# Fitting a minibinder to inosine 5'-monophosphate dehydrogenase

How does a small protein grip a surface that is partly oily and partly charged? Nonpolar side chains gain from being buried, while charged groups give up their water at a cost that a well-placed partner must repay. Our target, inosine 5'-monophosphate dehydrogenase from Planctomycetota (possibly just one domain of it), presents both kinds of chemistry, and the candidate is a 76-residue minibinder.

Target sequence: MCEKTFVTLTADDIMQRDIITISPSNTLRDAMSLLTENHVTGLPVVDQHSRCIGLISATDILNFEQEHCEESEEGNSEEARYYDPEKERWESIRLSSFALEEFGDVRVEEVMASSLLWVERETLVREVAAKMCEAGVHRILVLDEGGQLYGIISAVDFVRLVAGDTR

Starting binder: MSEIRIDLSGLSEDERLLLELFLMAIEEFRDYSSSSERDEFLRKFSPEIAEKFKKADEKFDFPALMEVMIEVIKSR

Predicted complex (target, then binder):
């Protein structure tokens, strides 16, 4: 009989270990390439001392570009529009080549989330879930006090856990 | 206040945590994954659940999505 896992498993038991990381000195262009090429939604940012100092996601990059993007009369600026929920009008568009050229050299450290939410490997899965819900975050890092990165846990990992336990 | 609170009556504390995480996972899937990948993943629970999720997601029907996720959690 499979044991009920929510109160006996730890972060070490459910975390994803094969983690694609990026350097704080890398660019947004590099980050977008890694996100899309590896089919991941977020990249832990690891410095030259092997410490995880941040997390950057596709959403972070899109929000940065929306906040700093001005309409350009050069290129296809009309393709850089996005969905406006107040107007209920879908203007979603992929980033234009002009927007990437203008912001593509921005460094990851300027955009990343640097206030990290993390747990230790020994943290119980229930405590991990509670912490993610309380903070409203979709991902949480698994680190130690020295900043060593061991893994990452996402909300999807909990769905996967339930699917394995309930069948 | 525009904040929407999830009604968790009838769910245990652990089930309420799972529901909130499931809703977060769905939001992330909608943003970055194809609908076919989500449908295939959800078919692991049941074809009926996968169909309900697909219909609710296509219409951005948040109450219907909540009902589907509660059903998944209770079917555990």
């Amino acid at each position: 009989m499979c044991e009920k896992t929510f109160v006996t498993l730890t972060a070490d038991d459910i975390m994803q270990r094969d983690i694609i990381t990026i350097s704080p000195s890398n660019t947004l262009r590099d980050a977008m390439s890694l996100l899309t090429e590896n089919h991941v939604t977020g990249l832990p940012v690891v410095d030259q001392h092997s410490r995880c100092i941040g997390l950057i996601s596709a959403t972070d990059i899109l929000n940065f570009e929306q906040e700093h993007c001005e309409e350009s009369e050069e290129g296809n600026s009309e393709e850089a529009r996005y969905y406006d929920p107040e107007k209920e009008r879908w203007e979603s568009i992929r980033l234009s080549s002009f927007a990437l050229e203008e912001f593509g050299d921005v460094r990851v450290e300027e955009v990343m989330a640097s206030s990290l939410l993390w747990v230790e490997r020994e943290t119980l899965v229930r405590e991990v879930a509670a912490k993610m819900c309380e903070a409203g975050v979709h991902r949480i890092l698994v680190l130690d006090e020295g900043g060593q990165l061991y893994g990452i846990i996402s909300a999807v990992d909990f769905v996967r856990l339930v699917a394995g336990d309930t069948r | 206040m525009s904040e929407i609170r999830i009604d968790l009556s009838g769910l245990s504390e652990d089930e309420r945590l799972l529901l909130e995480l499931f809703l977060m996972a769905i939001e992330e899937f909608r943003d970055y994954s194809s609908s076919s990948e989500r449908d295939e993943f959800l078919r692991k629970f049941s074809p009926e659940i996968a169909e309900k999720f697909k219909k609710a997601d296509e219409k951005f029907d948040f109450p219907a999505l909540m009902e589907v996720m509660i059903e998944v959690i209770k079917s555990r």

Every structure and every change in binding described here comes from computer prediction, not from laboratory measurement. Each variant is built on, and compared with, the best design so far, called the parent sequence. Residues belong to the binder unless identified as the target's.

## D14V and F29M

D14V with F29M: a worse binder, by prediction. Both swaps lie in helix 1, where one removes a negative charge and the other replaces an aromatic ring with a flexible chain. Neither the starting design nor this variant settles into a reliable position on the target, so contacts cannot explain the decline. The starting design remains the parent sequence.

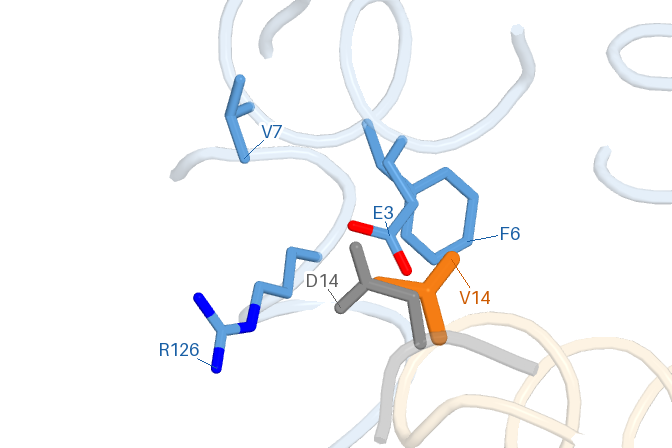
D14V near target residues E3, F6, V7 and R126, with the old side chain in gray, the new one in orange and the target's residues in blue. Throughout, dashed lines are the polar contacts of just the one model drawn; only those that persist from model to model count as bonds in the text.

## D31N and K44I

With D31N and K44I, the binder is predicted to far outperform the parent sequence, and a defined complex emerges. N31, in helix 1, only grazes the target's R89. I44, in helix 2, rests against the target's V159 and R160.

A lysine here would bring positive charge close to an arginine, whereas isoleucine offers nonpolar surface to the valine and to the arginine's hydrocarbon stem. That is a plausible source of the gain, although neither swap is tested alone. Both carry forward.

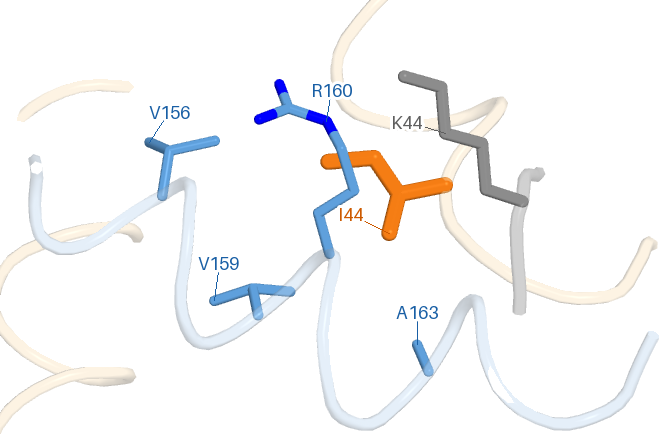
K44I beside target residues V156, V159, R160 and A163, with the old binder superimposed on the new pose.

## D14S and L21F

After D14S and L21F, the predicted affinity for the target is much lower, and the binder no longer docks reliably. In the parent sequence, D14 lies against the target's F6 and forms a salt bridge with its R126. L21 nestles among the target's A129, M132, C133 and F158.

Serine cannot supply the charge, and phenylalanine may be too bulky for the leucine's niche. Either change to helix 1 could be responsible, and both are discarded.

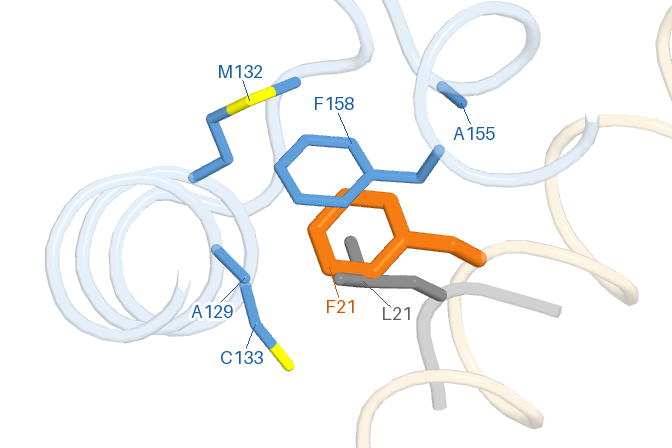
L21F among target residues A129, M132, C133, A155 and F158.

## L17E and S33P

In models of the complex, the L17E and S33P variant binds far less favorably than the parent sequence. E17, in helix 1, still meets the target's A130 and C133, as leucine does, but neither can compensate a carboxylate for lost water. Keeping a contact does not guarantee suitable chemistry.

Loop position 33 has no lasting target contact with either side chain, though proline could constrain the backbone. The parent sequence stands.

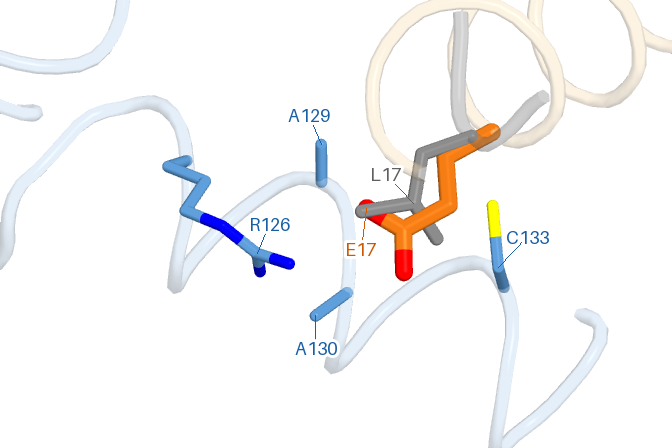
L17E next to target residues R126, A129, A130 and C133.

## E20N and M24F

E20N with M24F: essentially no change in predicted binding. In helix 1, N20 touches the target's C133 just as glutamate does, suggesting that this contact needs no charge. F24 keeps methionine's contacts with the target's G136 and H138 and adds its V137, while R76 loses touch with the target's C2. The larger ring appears to fit without a net benefit, and the pair is not retained.

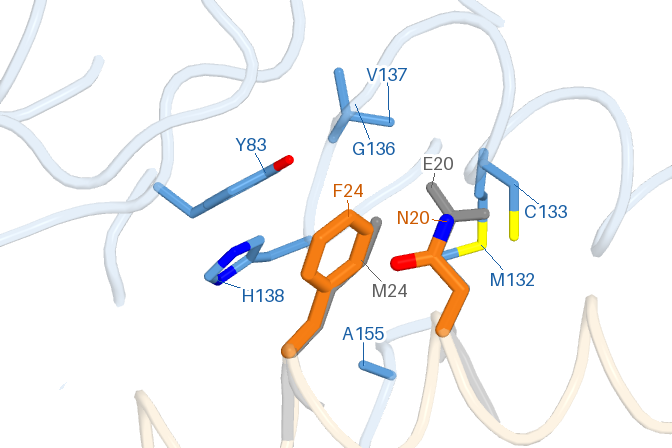
M24F and E20N near target residues C133, G136, V137 and H138, with the old binder superimposed on the new pose.

## E27K and R76L

Carrying E27K and R76L, the binder is expected to underperform the parent sequence. K27, in helix 1, stays against the target's H138 but loses glutamate's hydrogen bond to it, and neighboring E28 loses its own bond to that histidine.

At the binder's C-terminus, R76 hydrogen-bonds to the target's T166 and V162 backbone. Leucine still touches the target's M1 and V162, but its side chain cannot make such bonds. Polar losses at either site could explain the decline, and both swaps are dropped.

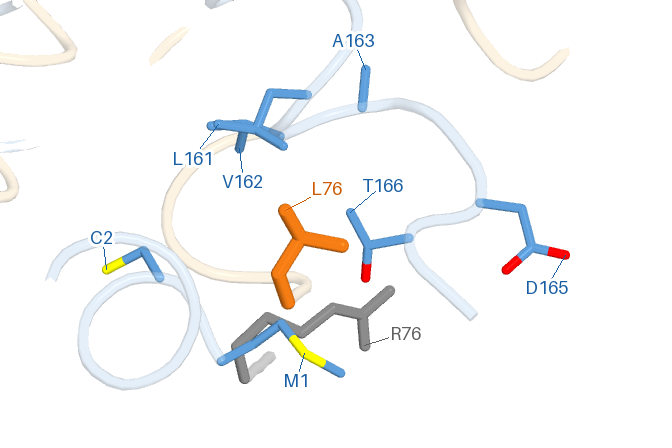
R76L near target residues M1, C2, V162 and T166.

## E28D and F60Q

After E28D and F60Q, the computed affinity for the target is higher. The shorter D28, in helix 1, keeps its hydrogen bond and close contact with the target's H138 but gives up the salt bridge to its R139. Loop position 60 makes no persistent target contact before or after. Elsewhere, F22 gains contact with the target's F158, and R76 loses the target's C2.

The new aromatic contact may help, but the contacts do not clearly explain the gain or credit either swap. This variant becomes the parent sequence.

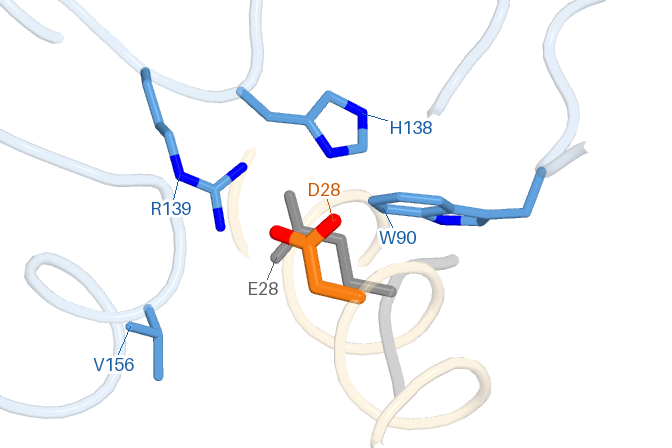
E28D beside target residues W90, H138, R139 and V156.

## E20W and L21F

When modelled with the target, the E20W and L21F variant binds far less favorably than the parent sequence. W20 extends beyond the target's C133 to its M132 and G136, while F21 trades the target's C133 for its A155. The binder shifts, pulling L18 and F22 off the target's F158 and M24 off its G136.

The bulky rings probably crowd helix 1 out of its seat. L21F has now accompanied two large predicted losses, though never alone. The parent sequence is kept.

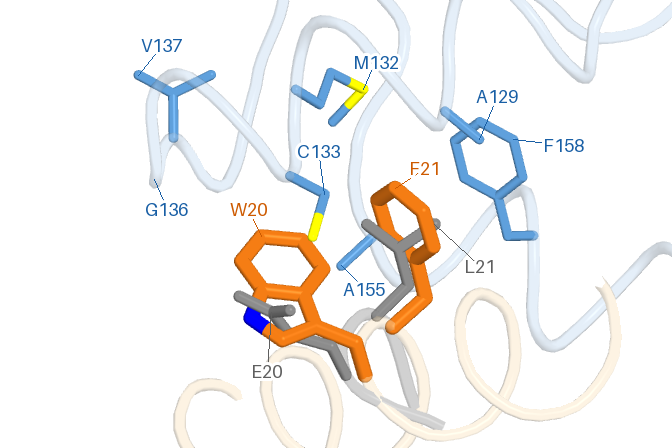
L21F and E20W against target residues A129, M132, C133, G136, A155 and F158.

## R5G and V72L

R5G with V72L: about the same predicted binding. Position 5 sits in a loop without sustained target contact. In helix 4, L72 meets the target's A163 as valine does, although the binder shifts and F45 loses that same alanine. This edge of the interface seems to tolerate some rearrangement. Neither swap carries forward.

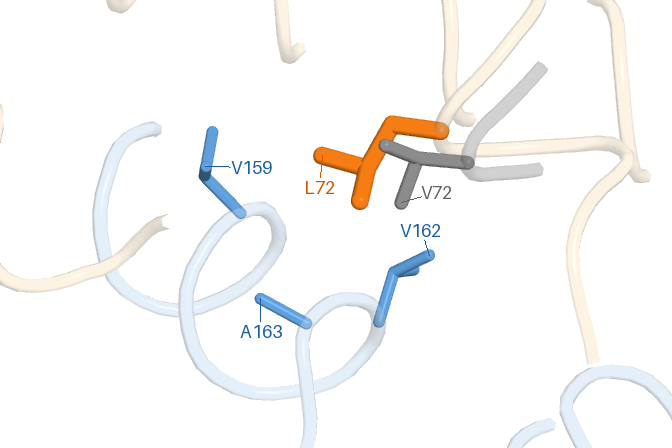
V72L near target residues V159, V162 and A163.

## I4P and S35G

With I4P and S35G, the binder is predicted to perform much like the parent sequence. Neither position 4, in a loop, nor position 35, in helix 2, engages the target consistently in either form, which may explain why both accept changes in backbone flexibility. L18 loses contact with the target's F158 at no evident cost. The parent sequence is unchanged.

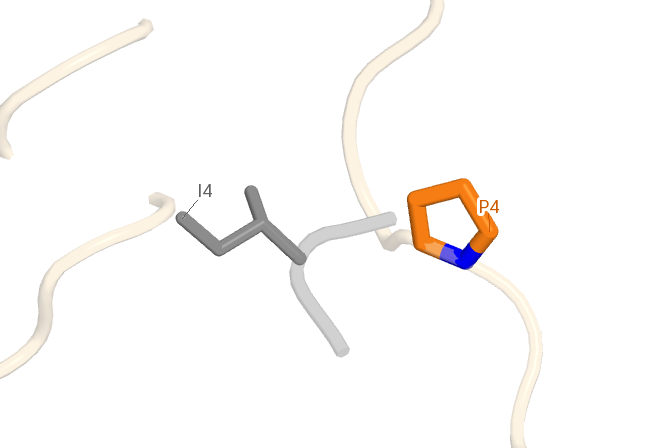
I4P with the old binder superimposed on the new pose and no target residue near enough to draw.

## F45I and R76L

After F45I and R76L, the expected affinity for the target is much lower. From its loop, F45 reaches the target's V159 and A163, whereas the smaller isoleucine holds no lasting contact. L76 keeps the target's V162 and adds its A163, which V72 loses.

The binder shifts: F41 moves from the target's V156 to its V159, Y32 meets its T41, and E40 forms a salt bridge with its R160. These gains apparently cannot offset the losses. The missing ring is a plausible cause, but R76L may contribute too. Both swaps are set aside.

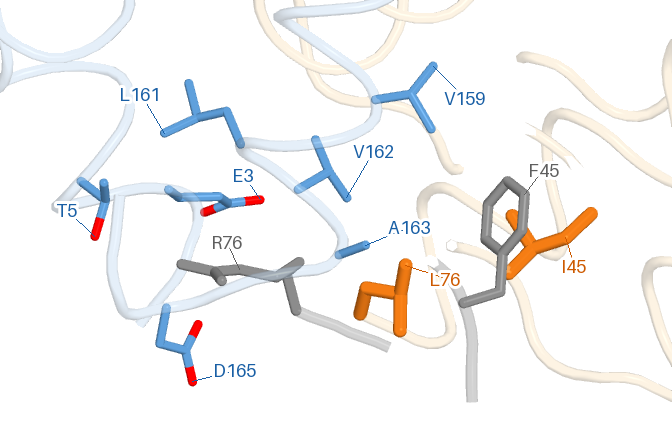
R76L and F45I near target residues V159, L161, V162 and A163.

## E37Q and V72L

In the computed complex, the E37Q and V72L variant binds about as favorably as the parent sequence. Position 37, in helix 2, only brushes the target's H39, charged or not. L72 again meets the target's A163 while F45 loses it, suggesting that this particular contact of F45 is dispensable. The parent sequence stays.

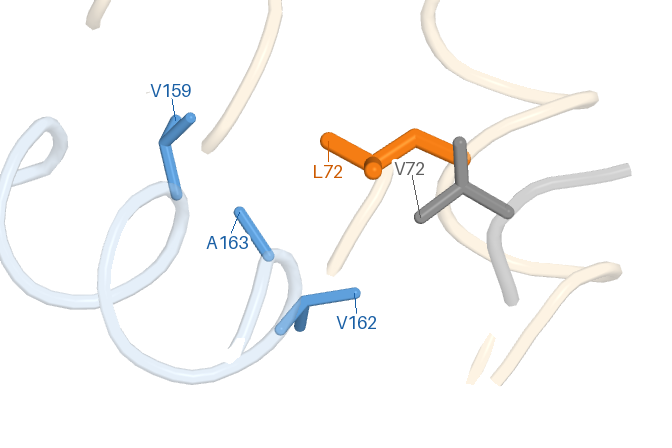
V72L beside target residues V159, V162 and A163.

## V68I and V72L

V68I with V72L: no appreciable change in predicted binding. Both swaps add a carbon to a side chain in helix 4. Position 68 still has no regular target contact, and position 72 still touches the target's A163, so the added bulk finds no new partner. Neither swap is adopted.

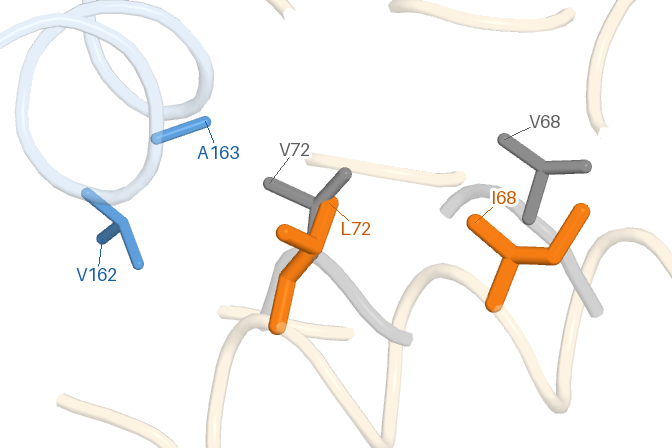
V72L and V68I with target residues V162 and A163.

## A25M and R76L

Bearing A25M and R76L, the binder is predicted to fall far short of the parent sequence. In helix 1, A25 fits against the target's A155 and V156. Methionine keeps the target's V156 but exchanges its A155 for its V159, perhaps because a long chain cannot fit where a methyl group does.

Meanwhile, L76 leaves the target's V162 and only skims its M1, and V72 loses the target's A163. Since R76L accompanies every decline involving positions 25, 27 or 45, their effects cannot be separated from its own. The parent sequence remains.

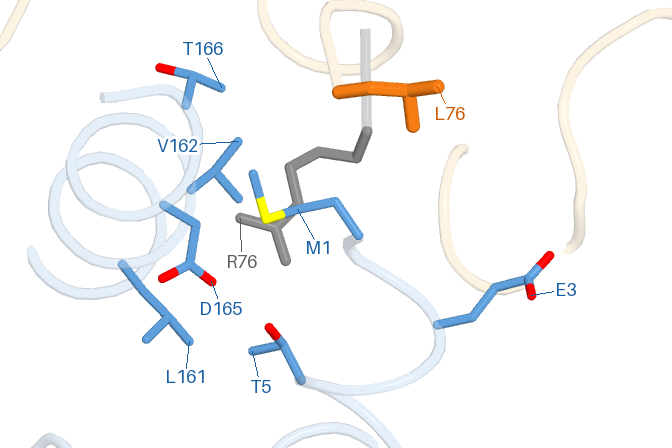
R76L near target residues M1, L161, V162 and T166.

## E13K and V72F

After E13K and V72F, the modelled affinity for the target is about the same. In helix 1, E13 has only a glancing contact with the target's R126, which lysine gives up. F72 spreads across the target's V159, V162 and A163, while F45 loses that alanine. The ring may simply redistribute contact over the same patch. These swaps are not kept.

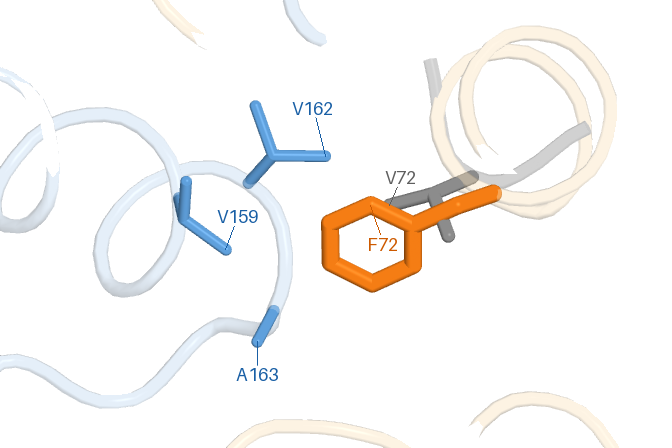
V72F against target residues V159, V162 and A163.

## The resulting design

The best design combines D31N, K44I, E28D and F60Q. It is predicted to bind far better than the starting design, through a confidently modelled interface.

Final binder: MSEIRIDLSGLSEDERLLLELFLMAIEDFRNYSSSSERDEFLRIFSPEIAEKFKKADEKQDFPALMEVMIEVIKSR

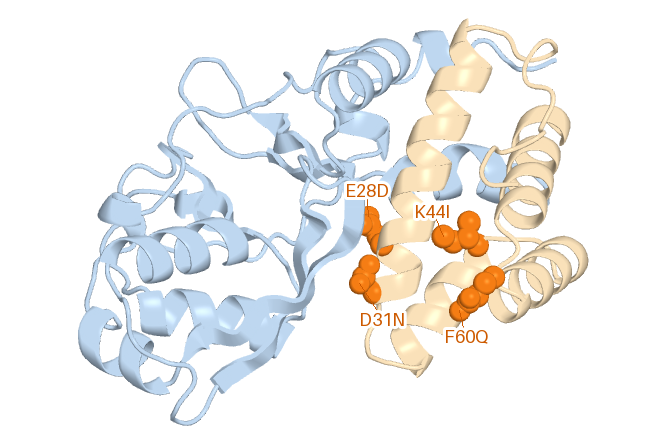
The whole final complex, with the target in pale blue, the binder in pale orange and the side chains that differ from the start as orange spheres.

## What this target wants

The predictions favor a nonpolar face on helix 1. L17 covers the target's A130 and C133, L21 fits between its M132 and F158, and L18 and F22 meet its F158 and V162. M24 lies by the target's G136, and the small A25 sits against its A155 and V156. F41, I44 and F45 extend this face across the target's V156, V159, R160 and A163.

Polar groups border that core. The models favor an acid at position 14 for the target's R126, hydrogen-bond acceptors at 27 and 28 near its H138, a neutral N31 by its W90, and arginine at 76 by its V162. Position 72 accepts valine, leucine or phenylalanine without a predicted gain.

Because the swaps come in pairs, the cautions are inferences. The predictions argue against charge at 17 or 44, extra bulk at 21 or 25, losing the ring at 45, and leucine at 76. They favor side chains that match the space and polarity available over those that merely reach more of the target.